The target is nitrate reductase from Cyanophyceae, possibly a single domain of it.

Target sequence: MSFSLGKQFQKASSEKTKQIKQWIYQALEIDDEISISLSQLQCTEPGCPPIETVINVMTNPVQQYKIHKSIAEIEYTDISLLKQNK

Starting minibinder sequence: SRLLRRIFTQHIQLLELLKGYPSAKEIFERTAKDVLNHDREKVIEKGGDPRKLRQIEQARRALDRLLREWTPSMTIDQVVAKLKEYAREVIAQN

Predicted starting complex, target first:
């Protein structure tokens, strides 16, 4: 049963990534000409949650945001709060 | 070229933001691919200017070269210096 989750998990993660990017475009009012990347990273610092998602918004200069959740755990409210980190 | 200068400036900034991450090369490779693919798609949507498409391809080849030459012993500062060198070469051709 768990073996089928590998391929299905990758597809769901790709769809979640697209959804999060759409939330970012909407919440940060970013022109669709601007590229957005998401990277899920392992945080190694003490006291840091082990998983974080780094968001790069390809403005000039590039703007970087960090959310201490996996991509799968991110919800719209996490994205809406990024406005306060300008 | 304005397009090439923007692309390389942004990718240099991406590299600098990756200082301290153990998977910086893998992250940069995925990010650069996504960013260039998005740039290409936007050029196509606006009529597919062949000069802009060629310039994006030149930038992609320069980034691919950087990734091939990026060894585990290199610091991010050394990688940035190498990318700046390639950027100057590509920009001089345009």
């Amino acid at each position: 049963m768990s073996f089928s989750l590998g391929k299905q998990f990758q597809k769901a993660s790709s769809e979640k990534t697209k959804q999060i990017k759409q939330w970012i475009y909407q919440a940060l009012e970013i022109d669709d000409e601007i590229s957005i990347s998401l990277s899920q990273l392992q945080c190694t610092e003490p006291g840091c949650p082990p998983i974080e998602t780094v968001i790069n918004v390809m403005t000039n200069p590039v703007q970087q945001y960090k959310i201490h959740k996996s991509i799968a755990e991110i919800e719209y409210t996490d994205i809406s709060l990024l406005k306060q980190n300008k | 070229s304005r397009l090439l200068r923007r692309i390389f400036t942004q990718h240099i900034q991406l590299l600098e933001l990756l200082k301290g991450y153990p998977s910086a090369k893998e992250i940069f490779e995925r990010t650069a691919k996504d960013v260039l693919n998005h740039d290409r798609e936007k050029v196509i949507e606006k009529g597919g200017d062949p000069r802009k498409l060629r310039q994006i391809e030149q930038a992609r080849r320069a980034l691919d070269r950087l990734l091939r030459e990026w060894t585990p012993s290199m610091t991010i500062d050394q990688v940035v210096a190498k990318l700046k060198e390639y950027a100057r070469e590509v920009i001089a051709q345009n």

The structures and outcomes described here were computed rather than measured, so every effect on binding is at best a plausible prediction.

The first step was K46V, in the binder's second helix, where the lysine formed a salt bridge with target E33. The modelled interface was essentially unchanged, and the starting design remained the template, the best version so far and the basis for the next replacement. Valine made no lasting contact with the target. Since the salt bridge disappeared at no apparent cost, it probably contributed little, as is common for charge pairs that must compete with water.

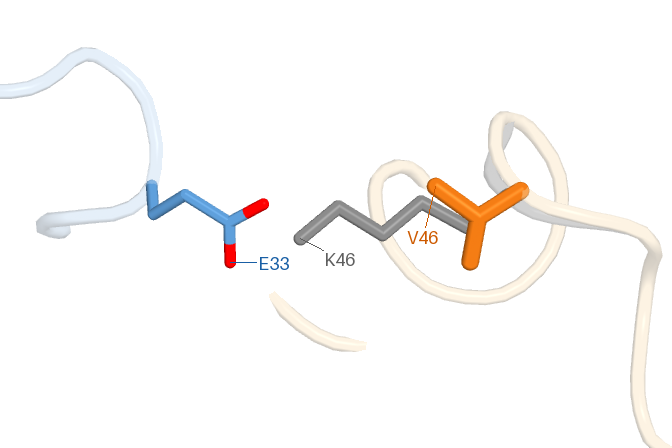
K46V beside target E33, with the old side chain in gray, the new one in orange and the target in blue. The close-ups each come from a single predicted structure, whose polar contacts are dashed; some don't hold up in repeat predictions, and the text doesn't count them.

Y21F removed the hydroxyl from a binder loop tyrosine that lay against target L41 and hydrogen bonded to target E52 and K66. The calculation had no real preference, so the template kept its tyrosine. Phenylalanine gave up the hydrogen bonds and rested against target L41, V54 and K66. Either those bonds were worth little, or the added nonpolar contact made up for them.

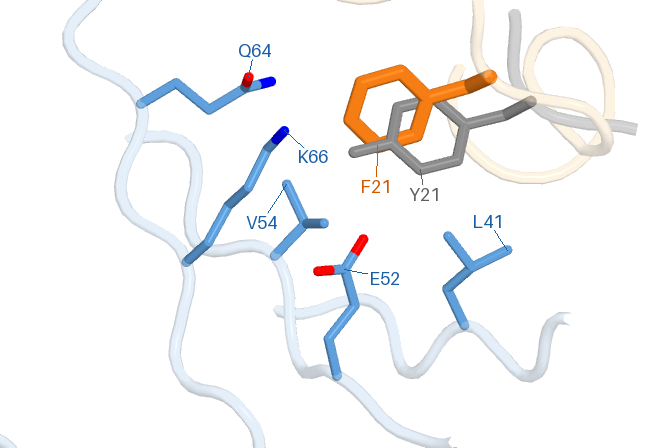
Y21F with target L41, E52, V54, Q64 and K66.

D34L put leucine in place of a second-helix aspartate that had no persistent contact with the target. The replacement was disfavored by the calculation and set aside. Leucine found no partner on the target either, so the contacts did not explain the result.

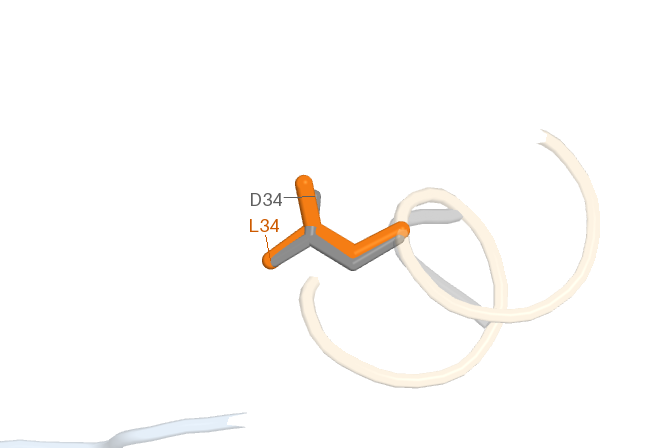
D34L on the binder, with no target residue near enough to be drawn.

Y21T exchanged the loop tyrosine, with its ring on target L41 and its hydrogen bonds to target E52 and K66, for a small, branched residue. The modelled interface held about level, and the template stayed as it was. Threonine only grazed target L41, and binder L14 lost its packing against target N56. That even the ring could go suggested that the design did not depend on a large side chain in this loop.

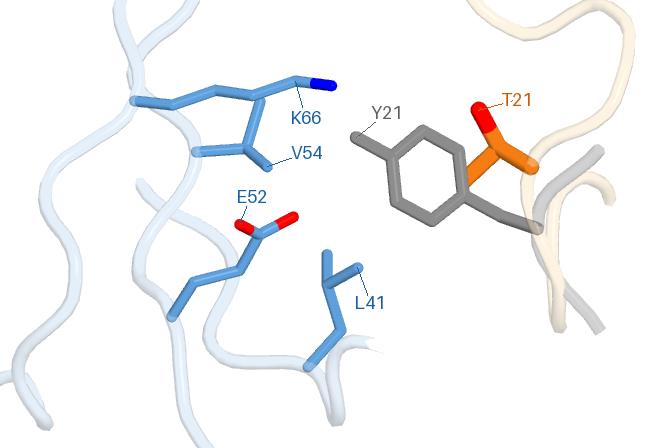
Y21T with target L41, E52, V54 and K66.

In the first helix, Q10T shortened a glutamine that lay against target M58 and V62 and hydrogen bonded to the backbone of target M58 and T59. The modelled interface improved, and this variant became the template. Threonine kept the contacts with M58 and V62 without the hydrogen bonds. Elsewhere, binder K46 gained packing against target E33, while binder L14 drew back from target N56. A compact side chain may have suited this nonpolar part of the target loop because it offered similar packing with less flexibility to give up on binding.

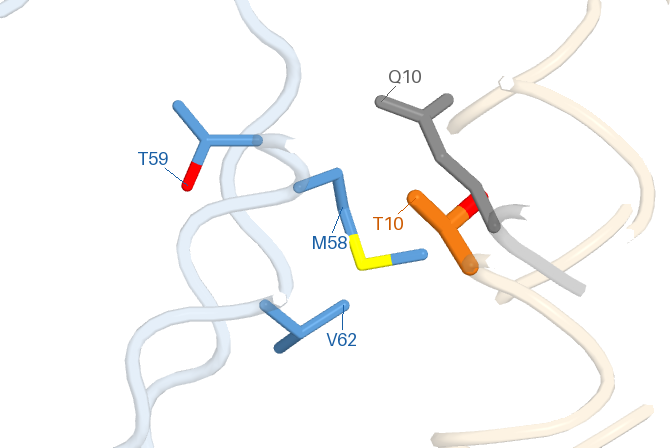
Q10T with target M58, T59 and V62.

L14R, a turn further along the same helix, replaced a leucine that now only brushed target N56. The calculation disfavored it, and leucine stayed. Arginine reached far enough to lie against target N56 and M58, so added contact was not sufficient for a better design. One likely cost was bringing a positive charge beside the methionine with no salt bridge to compensate.

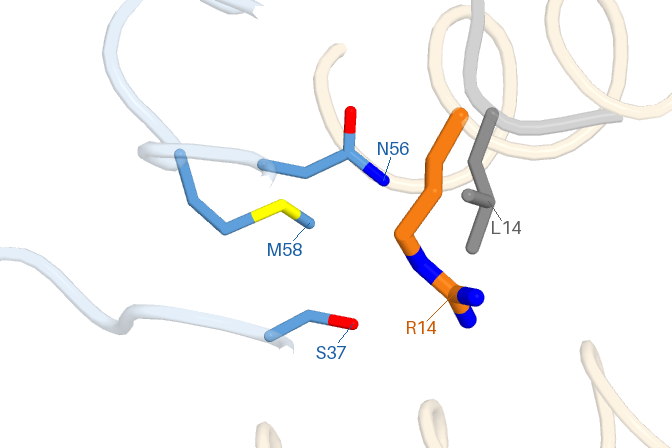
L14R with target S37, N56 and M58.

The next step, T9N, changed a first-helix threonine that made glancing contact with target N60. There was no appreciable change in the modelled interface, and the replacement was not carried forward. Asparagine met N60 just as lightly, which was consistent with a position at the rim of the site.

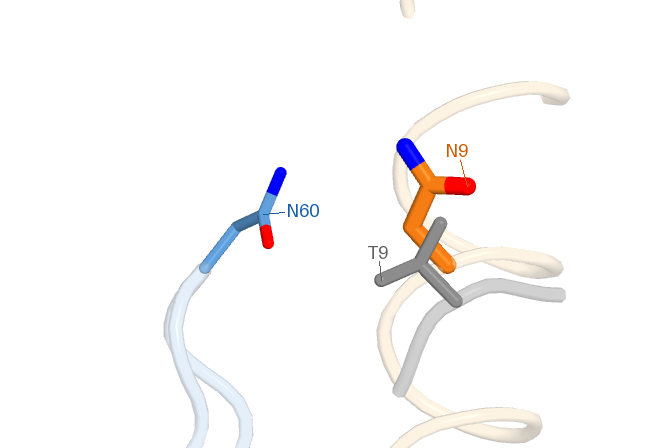
T9N beside target N60.

A81E introduced a negative charge in the binder's fourth helix, at an alanine that did not engage the target. The calculation was indifferent, and the template retained alanine. Glutamate also stayed out of contact, presumably lying too far from the site to matter.

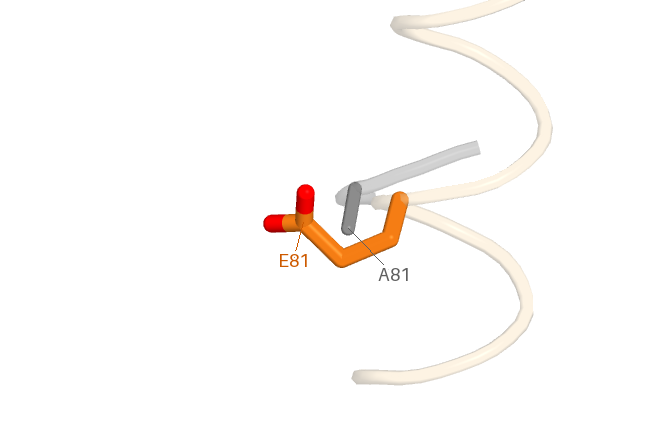
A81E on the binder, with no target residue close enough to appear.

T31L altered a second-helix threonine that sat against target S37 and hydrogen bonded to it. With leucine there, the modelled interface deteriorated, and the variant was dropped. The new side chain merely skimmed target S37, L38 and S39, although binder L14 regained its packing against target N56. This serine-bearing stretch of target strand seemed better matched by a small hydroxyl-bearing residue than by a larger one whose side chain could not hydrogen bond.

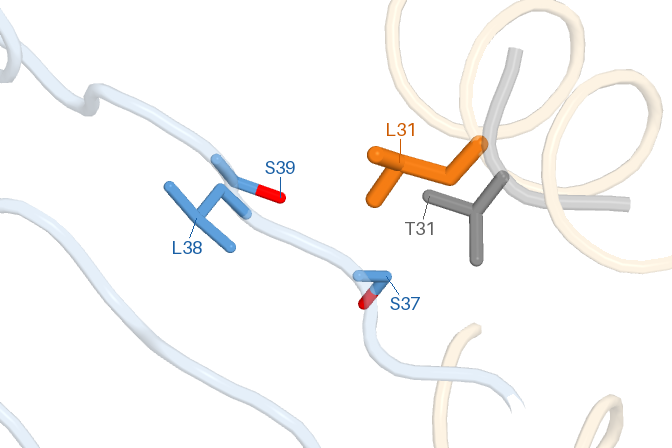
T31L with target S37, L38 and S39.

Further along the second helix, K42V removed a lysine that lay along target D32 and E33 and formed a salt bridge with D32. It was neither favored nor disfavored, so lysine remained in the template. Valine kept contact with E33 alone, while binder L17 gained packing against target V62 and binder Y21 a hydrogen bond to target K66. As at binder position 46, a salt bridge to this acidic loop appeared dispensable, though the gains elsewhere may have masked a cost.

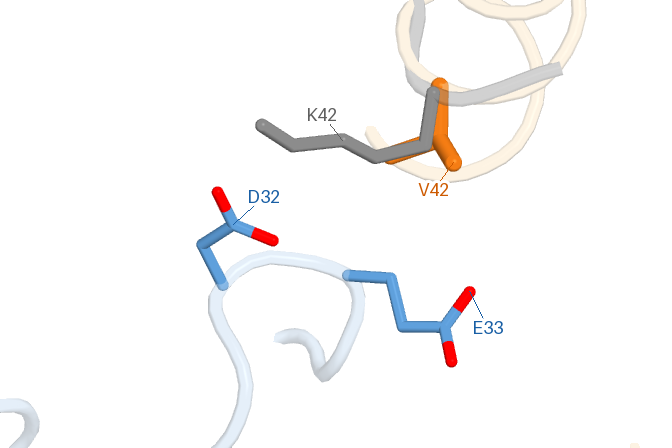
K42V with target D32 and E33.

Q13F placed an aromatic ring in the first helix, where glutamine rested on target P61 and V62 and hydrogen bonded to the V62 backbone. This step was disfavored by the calculation and was not kept. Phenylalanine lay against target N56, V62 and Q64, and new contacts joined binder R6 to target T59, binder L17 to target V54 and binder Y21 to target Q42. These apparently did not make up for the lost backbone hydrogen bond and the fit against P61. An exposed stretch of backbone offers polar groups that an amide can satisfy and a phenyl ring cannot.

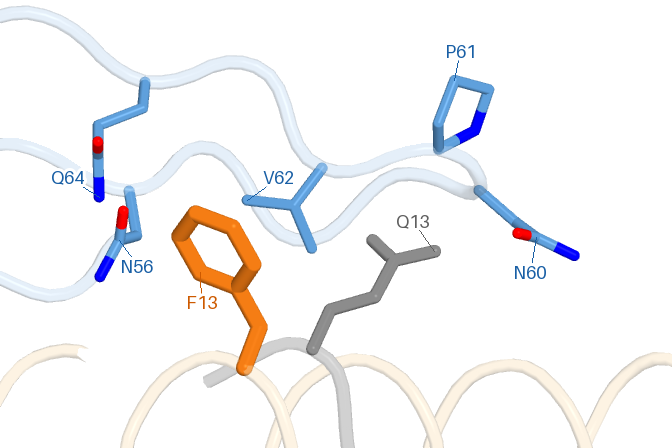
Q13F with target N56, N60, P61, V62 and Q64.

H11Y enlarged a first-helix histidine that had no stable contact with the target. The modelled interface deteriorated, leaving the template unchanged. Tyrosine did not engage the target either, but the neighboring binder T10 lost its contact with target V62. The effect may therefore have been indirect, with the larger ring disturbing how the helix sat against the target loop.

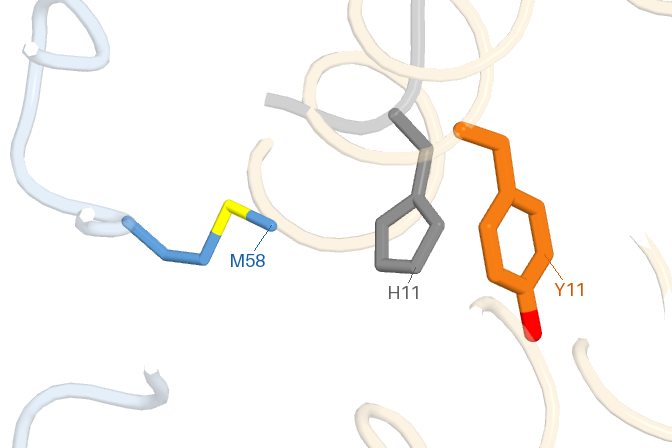
H11Y near target M58.

T10W put the largest side chain in place of the threonine nestled against target M58 and V62. The calculation strongly disfavored it, and threonine was retained. Tryptophan touched M58 and hydrogen bonded to its backbone, but no longer met V62, and binder Q13 came away from target P61. The indole was probably too bulky for the space. Both glutamine and tryptophan bonded to the target backbone here and both fared worse than threonine, which suggested that a compact fit mattered more than such a bond.

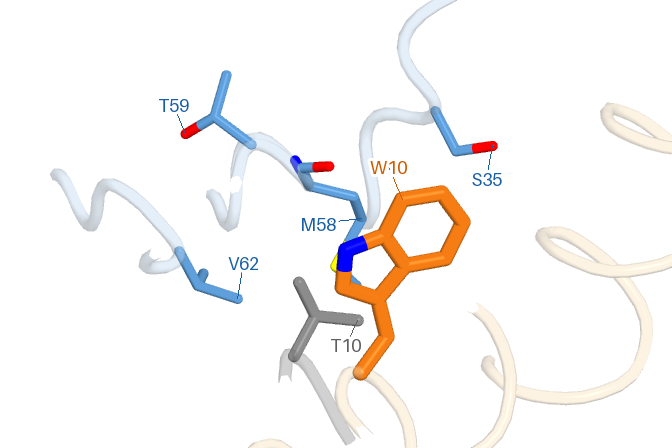
T10W with target S35, M58, T59 and V62.

Y21N substituted a short amide for the loop tyrosine, which in this template leaned on target L41 and hydrogen bonded to target E52. The replacement was favored by the calculation and joined Q10T in the template. Asparagine itself had no steady partner on the target. Elsewhere, binder L17 gained contact with target V62, binder T31 met target M58, and binder D34 formed a hydrogen bond to target S37, while binder K46 lost its packing against target E33. Removing the ring or the hydroxyl could not be the whole explanation, since threonine and phenylalanine had made no difference, albeit in the starting design. Asparagine readily adopts turn conformations and may have let the loop seat the flanking helices better.

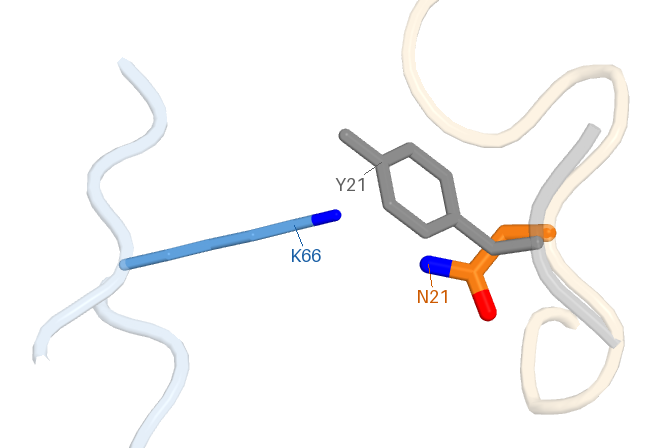
Y21N near target K66, with the old binder laid onto the new pose.

V35T swapped a methyl group for a hydroxyl in the second helix, where valine touched target S35 and M58. The modelled interface improved greatly, and the template became Q10T/Y21N/V35T. Threonine no longer met M58, but stayed against target S35 and now hydrogen bonded to it. A turn away, binder H38 gained a hydrogen bond to the backbone of target I34. Because threonine has nearly the shape of valine, the likely benefit was that it gave the target serine a polar partner without needing extra room.

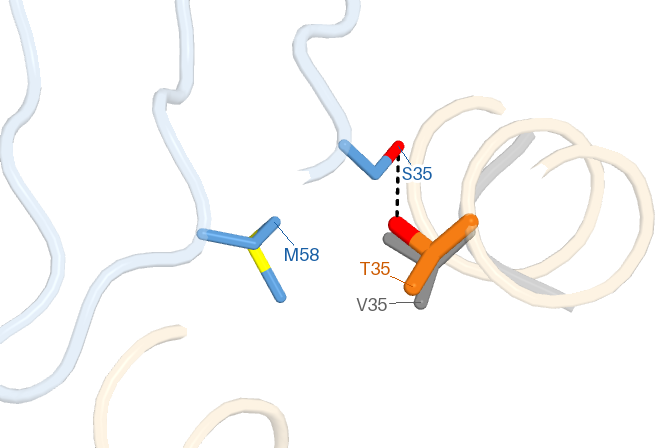
V35T with target S35 and M58.

T9S trimmed a methyl group from the first-helix threonine that lightly touched target N60. The modelled interface was about as good as before, and the template kept threonine. Serine made no sustained contact with the target. Together with the neutral result for asparagine, this suggested that the position had little part in the interface.

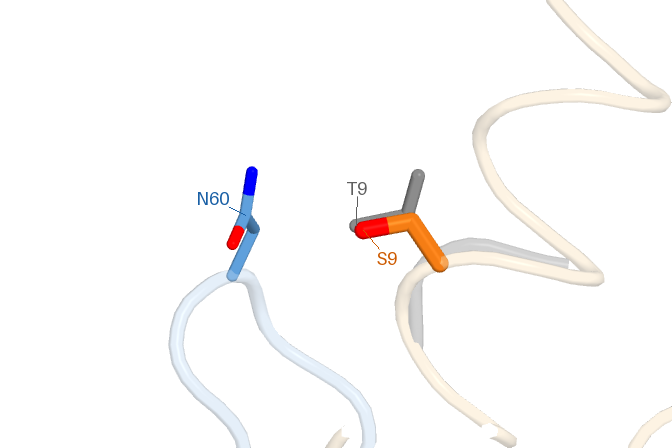
T9S beside target N60.

The best design overall was Q10T/Y21N/V35T. The calculation strongly favored it over the starting design, and its interface was predicted with confidence.

Its sequence: SRLLRRIFTTHIQLLELLKGNPSAKEIFERTAKDTLNHDREKVIEKGGDPRKLRQIEQARRALDRLLREWTPSMTIDQVVAKLKEYAREVIAQN

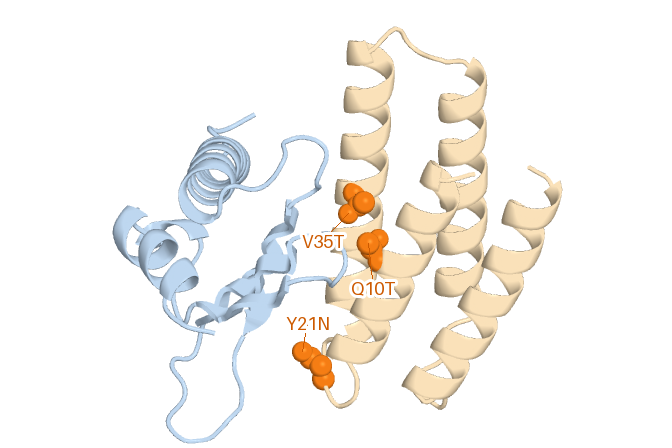
The whole final complex, with the target in pale blue, the binder in pale orange and the side chains that differ from the start as orange spheres.

The predictions favored a binder that laid one helix along the target loop from M58 to V62 and another along the target stretch from D32 to L41. On the binder's first helix, they preferred a compact threonine at position 10 against target M58 and V62, and a glutamine at position 13 that rested on target P61 and hydrogen bonded to target N60 and the V62 backbone. Binder H11 and L14 completed the packing around target M58, and binder L17 covered target V62.

On the second helix, the predictions favored small polar side chains facing the target's serines and asparagine. In the best design, binder T31 hydrogen bonded to target N56, binder D34 to target S37, and binder T35, the source of the largest single gain, to target S35. Binder H38 bonded to the target backbone from D32 to I34, and binder S23, E26 and I27 gathered around target L41, though none of these was varied. In the binder loop, asparagine was preferred at position 21 even without a target contact of its own. Binder positions 9 and 81 tolerated the replacements tried, and either K42 or K46 could give up its salt bridge, although they were never replaced together.

What the predictions counted against was a larger aromatic side chain at binder position 10, 11 or 13, above all tryptophan at 10, along with arginine at 14 and leucine in place of the polar residue at 31 or 34. On this surface they generally favored modest side chains with well-matched hydrogen bonding over added bulk.